Designing an antibody against a phage tail assembly chaperone-like protein

The surface this binder covers is mostly helical, with a little adjoining loop, and mixes charged and hydrophobic side chains. It belongs to a phage tail assembly chaperone-like domain-containing protein from Gammaproteobacteria.

Target: MTVYQTEEMIVQSKWGDVRYARAILLKQADEMVNIANDKGEDSALFRQYRQSLRDIPQTYDNPDDIIWPAKPTL

Starting antibody Fv: VH: QVQLVQSGAEVQKPGASVKVSCKASGYPISDSPINWVRQATGQGLEWMGWMNLKWGLTGYAQKFQGRVTLTRNTSISTAYMELTSLRSEDTAVYYCATFGKYGGEYLGYFAYWGQGTLVTVSS VL: DIQLTQSPSSLSASVGDSVTITCRASQGIGNDLAWYQQRPGKVPEVLIYAASTLQSGVPSRFSGSGSGTDFTLTISSLQPEDVATYYCQKEDYGIITFGQGTRLEIK

The predicted pose of the binder on its target:
């Protein structure tokens, strides 16, 4: 019996790829915010980046359309 | 069936650079992150970094930050690892590897490994 | 960063023996740990993931246990083909950590 993939299974797998990358970037964004706060510097750009990452699942229906926010420089 | 095929062995002098390729093929995990792991002769496994082939997103081990650069050519499903300012202690087998996946989620372990590329750094 | 420390660094045992290899994490990692076998001249291969889940095709004489900081790989009824170096491994938000390895020899 040949195993076939539905369109739903393909989309779910693509969202898995997104969730993996997003989790890594969110962890890095948390660290950027912490570093800025520890130095007494403005963390607003890092917080905006973090929020853009948090919003990805609500902003996009199709994972192929995702435009990843640019990582701000410390 | 996922396959990772790496470029051939390299011999380099100290101070030079090396670029190792890893071509991914097979059924539909070509979008999975490609990780790089090295192993010096008789030594343990050492993670160097990862790169997402689809989006070009990267992460680097702190030890290699500044010396390793990961790039890609998506049209041929190939990831590249370049290591600069080579020293004799960089002599190792360099592997590319990718995670297993279950139910659309990565499992955090390497199910698929390239065959390894021996890089020898000697005077 | 999380460190993984394996014990022992090497061991020698006879065919039919039961051997135990440990991996200790520097901080709690739940059950997020994998074990690999690397036979001489071969690429590493996963044996166990999620601390205790056996990878498909791996003989049932391999088993894993533990959670938190202390993890164990057990090989029951040791076979000649089990000569290898064994590694534990954890993934943490894209960062990969390996234990230093345990070399198993058959005497």
């Amino acid at each position: 019996m040949t195993v076939y993939q539905t369109e739903e299974m393909i989309v779910q797998s693509k969202w898995g790829d997104v969730r993996y990358a997003r989790a890594i970037l969110l962890k890095q964004a948390d660290e950027m915010v912490n570093i800025a706060n520890d130095k007494g510097e403005d963390s607003a750009l890092f917080r905006q980046y973090r929020q853009s990452l948090r919003d990805i699942p609500q902003t996009y229906d199709n994972p192929d359309d995702i435009i990843w926010p640019a990582k701000p420089t410390l | 069936q996922v396959q990772l095929v790496q470029s051939g062995a390299e011999v380099q002098k100290p101070g030079a650079s090396v670029k190792v390729s890893c071509k991914a093929s097979g059924y539909p995990i070509s979008d999975s992150p490609i990780n790089w792991v090295r192993q010096a002769t008789g030594q343990g496994l050492e993670w160097m970094g990862w790169m997402n082939l689809k989006w070009g997103l990267t992460g680097y081990a702190q030890k290699f930050q500044g010396r390793v650069t990961l790039t890609r050519n998506t049209s041929i499903s190939t990831a590249y690892m370049e290591l600069t300012s080579l020293r004799s202690e960089d002599t190792a087998v360099y592997y590319c590897a990718t995670f297993g996946k279950y139910g659309g989620e990565y499992l955090g372990y390497f199910a698929y490994w390239g065959q390894g590329t021996l890089v020898t750094v000697s005077s | 960063d999380i460190q993984l420390t394996q014990s022992p660094s090497s061991l020698s045992a006879s065919v039919g023996d039961s051997v135990t290899i440990t991996c200790r994490a520097s901080q709690g990692i739940g059950n997020d740990l994998a074990w690999y076998q690397q036979r001489p001249g071969k690429v590493p291969e996963v044996l166990i993931y999620a601390a205790s889940t056996l990878q498909s095709g791996v003989p049932s004489r391999f088993s894993g246990s533990g959670s938190g900081t202390d993890f164990t790989l057990t090989i029951s009824s040791l076979q000649p083909e089990d000569v290898a170096t064994y590694y534990c491994q954890k993934e943490d938000y894209g960062i990969i950590t390996f234990g230093q390895g345990t070399r198993l020899e058959i005497k």

Binder residues are marked VH or VL, and unmarked residues are the target's. Numbering is sequential along each chain. Every structure and every shift in binding here comes from computation, not experiment. Each design modifies the working design, the best so far, and is judged against it.

Problem. VH D31 sits near the like-charged D17, while VH Y106 hydrogen-bonds to D17 and lies against D17 and Y20. Do D to E at VH position 31 and Y to E at VH position 106 help or harm binding?

Solution. They harm predicted binding badly, and no reliable pose emerges. Trading a ring for another acid beside D17 is a likely cause, though the substitutions are not separated.

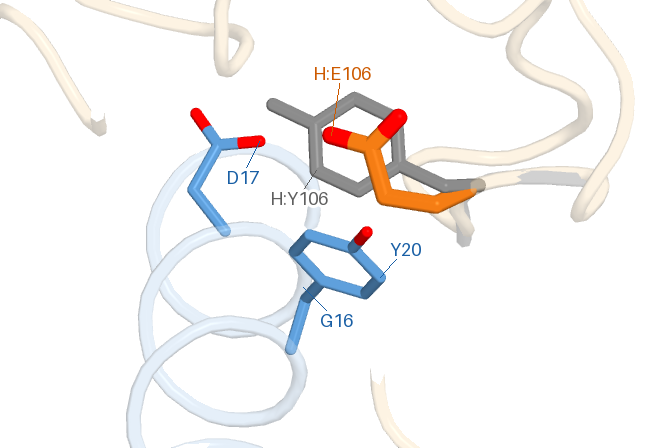
Y to E at VH position 106 beside G16, D17 and Y20, with the old side chain gray, the new one orange and target residues blue. The close-ups each come from a single predicted structure, whose polar contacts are dashed; some don't hold up in repeat predictions, and the text doesn't count them.

Problem. VH K101 hydrogen-bonds to S13 and forms a salt bridge with D17. Does K to Q at this position make a better binder?

Solution. No, a far worse one is predicted, with no dependable placement. Neutral glutamine cannot form the salt bridge, so the charge probably matters.

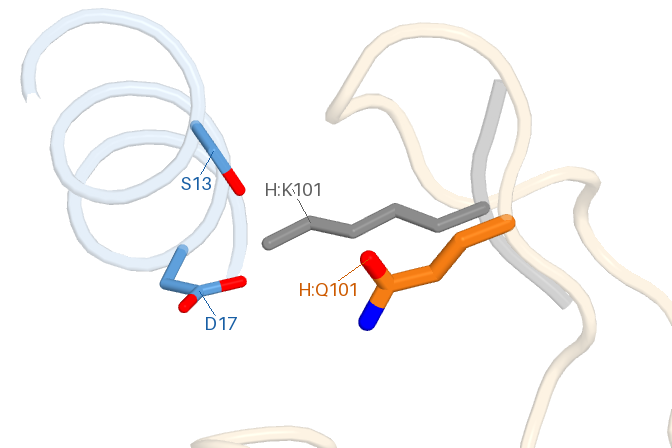
K to Q at VH position 101, with S13 and D17.

Problem. VH F99 rests against Y20. F to Q at this position: keep or toss?

Solution. Either, as predicted binding is about the same, so the working design stands. Glutamine hydrogen-bonds to Y20, perhaps compensating for the lost ring, while other contacts come and go.

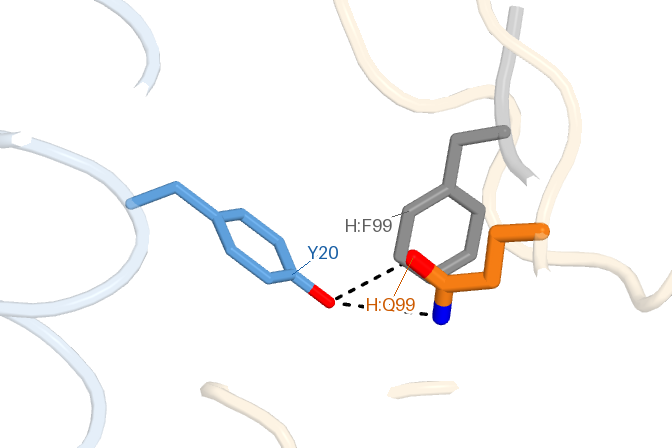
F to Q at VH position 99, with Y20.

Problem. VH P33 touches Y20, VH G108 has no steady contact, and VL Y93 lies against A23 and K27. Do P to F at VH position 33, G to N at VH position 108 and Y to V at VL position 93 help or harm?

Solution. They help predicted binding, and all three enter the working design. VH F33 adds A21 to the old contact, VL V93 adds I24, and VL D92 gains a salt bridge with K27. VH N108 remains without a partner. Fuller hydrophobic coverage of the helix may explain the gain, but no single substitution can claim it.

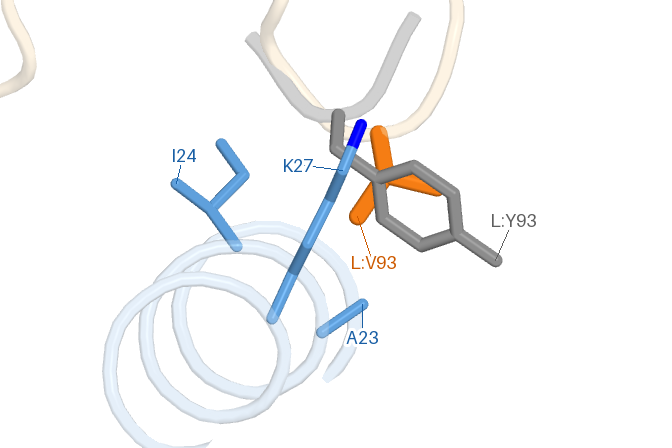
Y to V at VL position 93, with A23, I24 and K27.

Problem. VH E105 and VL D92 form salt bridges with R19 and K27 respectively, and VL G94 grazes Y20 and I24. Do E to I at VH position 105, D to P at VL position 92 and G to R at VL position 94 improve the binder?

Solution. No, it is predicted to be far worse, and its pose is uncertain. Removing two acids and adding arginine plausibly suits these basic target residues poorly.

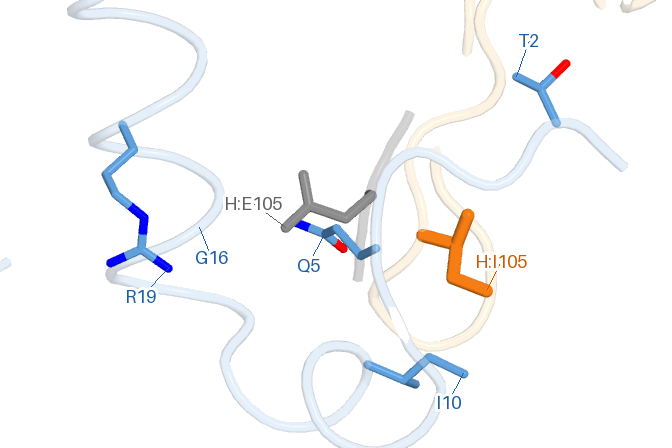
E to I at VH position 105, with nearby residues including G16 and R19.

Problem. VH W55 nestles against D17, V18 and W68, and VH L57 also meets W68. W to Y at VH position 55 with L to I at VH position 57: keep or toss?

Solution. Toss; computed binding falls sharply, leaving no trustworthy pose. A smaller ring and different branching may fit poorly around W68, though either alone could be responsible.

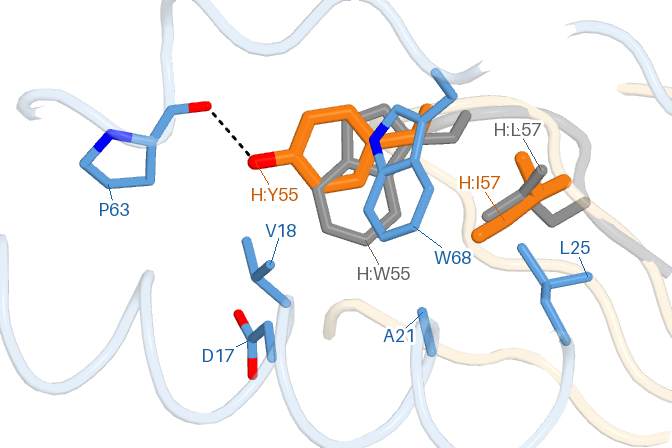
W to Y at VH position 55 and L to I at VH position 57, with residues including V18, L25 and W68.

Problem. VH L107 makes no lasting target contact. Does L to Q at this position help or harm?

Solution. Neither, really, in the prediction, so leucine stays. Glutamine brushes Y20 and the pose shifts. New packing against I24 and L25 may offset lost salt bridges with R19 and D64.

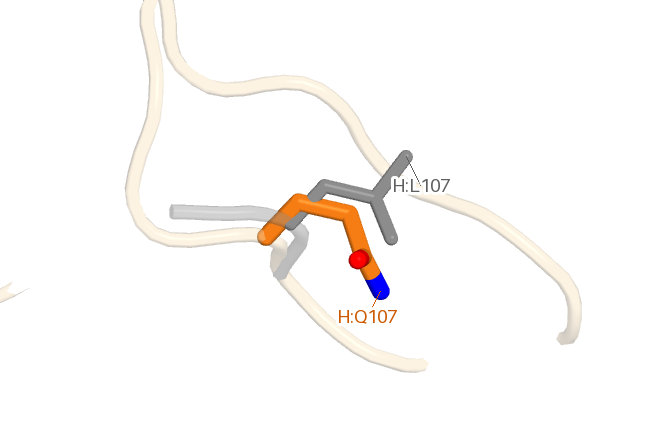
L to Q at VH position 107, with the old binder laid onto the new pose.

Problem. VH L57 contacts W68, and VL G94 skims Y20 and I24. Do L to V at VH position 57 and G to D at VL position 94 make a better binder?

Solution. No, a much worse one is expected, and it cannot be placed reliably. Valine may fall short of W68, or aspartate may sit badly near the hydrophobic I24.

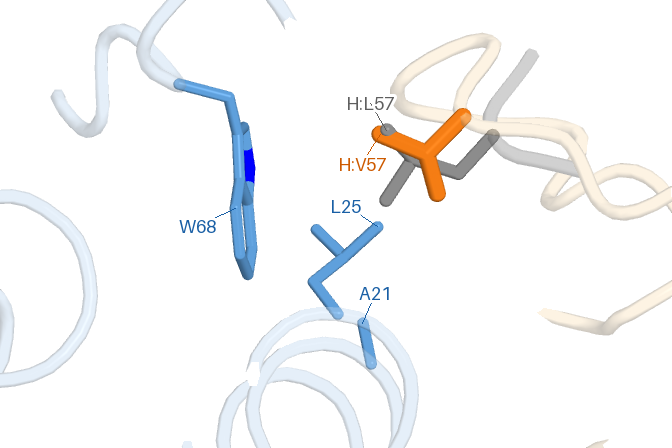
L to V at VH position 57, with A21, L25 and W68.

Problem. VH E105 pairs with the positive R19. E to V at this position: keep or toss?

Solution. Toss; predicted binding worsens. Valine finds no steady contact, and VL D1 comes near the like-charged E31. The missing salt bridge probably contributes, although the design with VH Q107 loses it without a net cost.

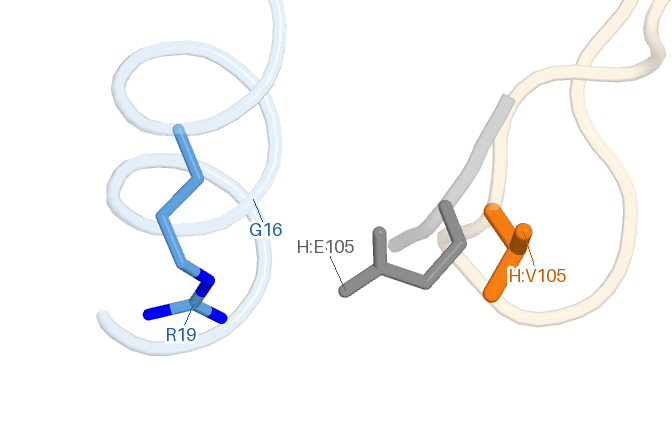
E to V at VH position 105, with G16 and R19.

Problem. VL E91 leans on Y20 and hydrogen-bonds to it, while VL G94 just reaches Y20 and I24. Do E to D at VL position 91 and G to S at VL position 94 help or harm?

Solution. They harm modelled binding. The shorter acid hardly reaches Y20, and serine meets K27 as VL V93 loses it. Either disturbance could account for the decline.

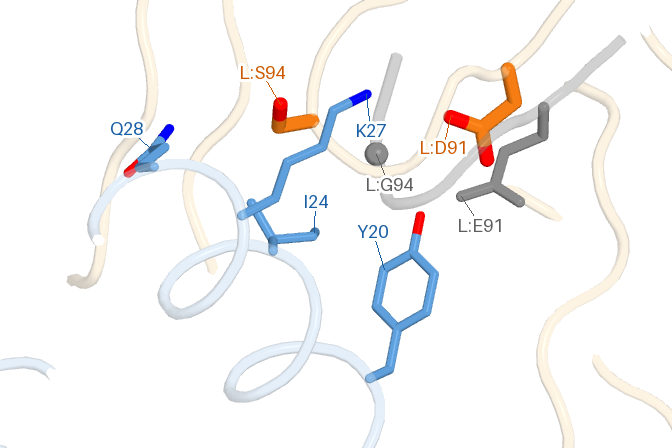
G to S at VL position 94 and E to D at VL position 91, with Y20, I24, K27 and Q28.

Problem. VL G94 has only its faint contact with Y20 and I24. Does G to T at this position, on its own, make a better binder?

Solution. No, a worse one is predicted. Threonine touches I24, K27 and Q28, but the pose shifts, costing the R19 salt bridge, the hydrogen bond from VL E91 to Y20 and VL V93's contact with K27. A side chain here seems to displace its neighbours.

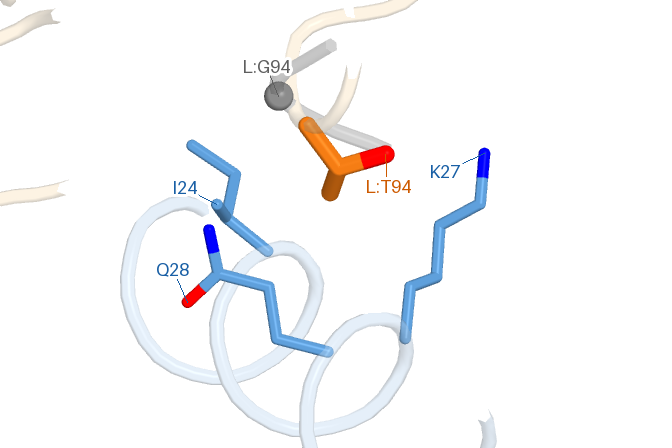
G to T at VL position 94, with I24, K27 and Q28 and the old binder laid onto the new pose.

Problem. VH Y106 covers D17 and Y20 and hydrogen-bonds to D17. Y to W at this position: keep or toss?

Solution. Toss; predicted binding worsens greatly. Tryptophan retains the hydrogen bond and the Y20 contact but stops packing against D17. The binder moves, losing a hydrogen bond to S13 and the R19 salt bridge. The larger ring apparently fits this site poorly.

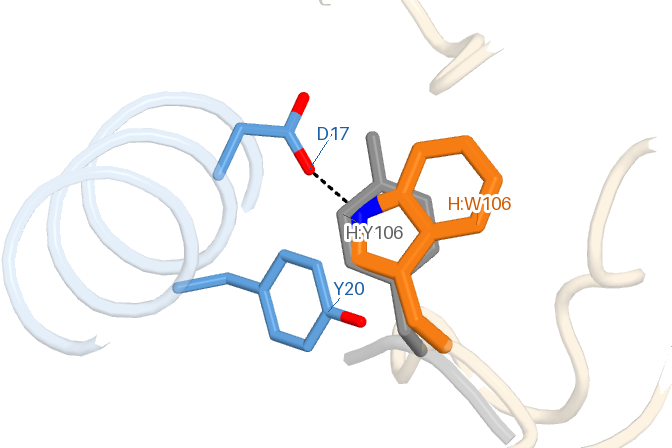
Y to W at VH position 106, with D17 and Y20.

Problem. VH D31 lies near the acidic D17, and VH T58 has no stable contact. Do D to V at VH position 31 and T to S at VH position 58 help or harm?

Solution. They help computed binding, and both join the working design. Neither new residue touches the target steadily. Relief of repulsion from D17 is a reasonable inference, but serine's share is unknown.

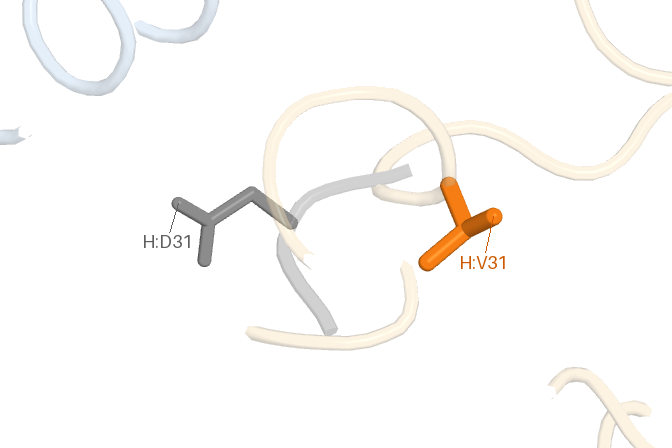
D to V at VH position 31, with the old binder laid onto the new pose.

Problem. VH F99 still rests against Y20. Does F to P at this position make a better binder?

Solution. Yes, it is predicted to, and proline is carried forward. It keeps the Y20 contact, while VH W50 reaches L25, VL V93 reaches Y20 and the VH S58 backbone hydrogen-bonds to K71. VH S32 and VH F33 lose contacts with D17, and VL E91 loses its hydrogen bond to Y20. Proline may shape the loop favorably; the contacts alone do not explain the gain.

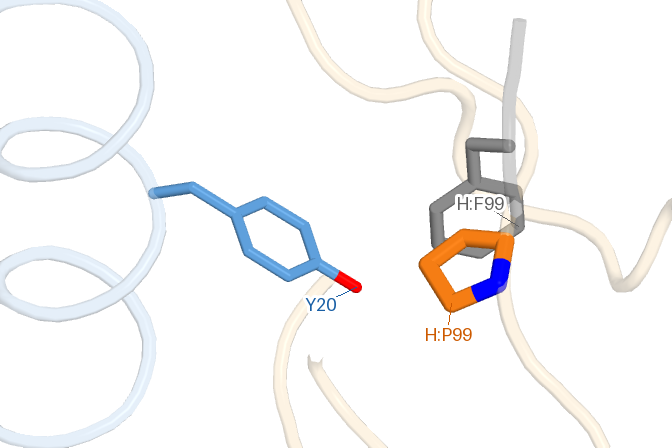
F to P at VH position 99, with Y20.

Problem. VH K101 holds S13 by a hydrogen bond and D17 by a salt bridge. K to R at this position: keep or toss?

Solution. Keep; predicted binding improves. Arginine preserves the salt bridge, lies against S13 and hydrogen-bonds to its backbone. VH I29 now meets M9 and S13, and VH S32 regains its hydrogen bond to D17. The broader guanidinium group probably adds contact while supplying the charge that glutamine lacks.

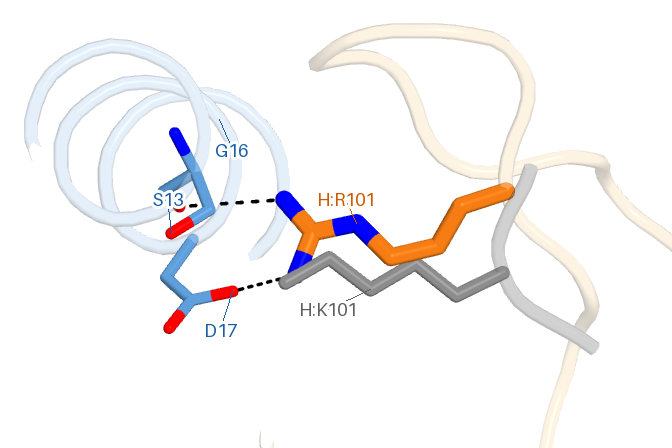
K to R at VH position 101, with S13, G16 and D17.

This last design is the best overall, with a confidently modelled interface and far better predicted binding than the start.

Final design: VH: QVQLVQSGAEVQKPGASVKVSCKASGYPISVSFINWVRQATGQGLEWMGWMNLKWGLSGYAQKFQGRVTLTRNTSISTAYMELTSLRSEDTAVYYCATPGRYGGEYLNYFAYWGQGTLVTVSS VL: DIQLTQSPSSLSASVGDSVTITCRASQGIGNDLAWYQQRPGKVPEVLIYAASTLQSGVPSRFSGSGSGTDFTLTISSLQPEDVATYYCQKEDVGIITFGQGTRLEIK

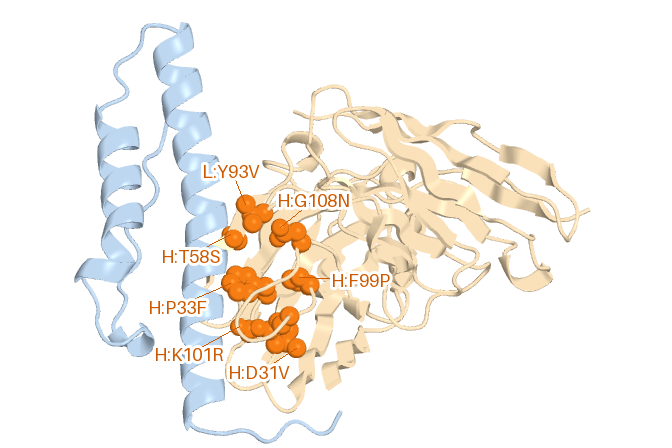
The final complex, with the target pale blue, the binder pale orange and side chains that differ from the start as orange spheres.

What, then, does this target want? Around D17, the predictions favor a positive charge at VH 101, preferably arginine, tyrosine at VH 106, and probably no acid at VH 31. Along Y20, A21, A23 and I24, they favor hydrophobic cover from VH P99 and from VH F33 and VL V93, the latter two tested only together. They also favor retaining VH W55 and VH L57 against W68, and acids at VH 105 and probably VL 92, facing R19 and K27.

The predictions argue against neutralizing VH 101, enlarging the ring at VH 106 or replacing glycine at VL 94. Even a conservative substitution, or one that adds contacts, can lower expected binding when it unsettles the rest of the interface.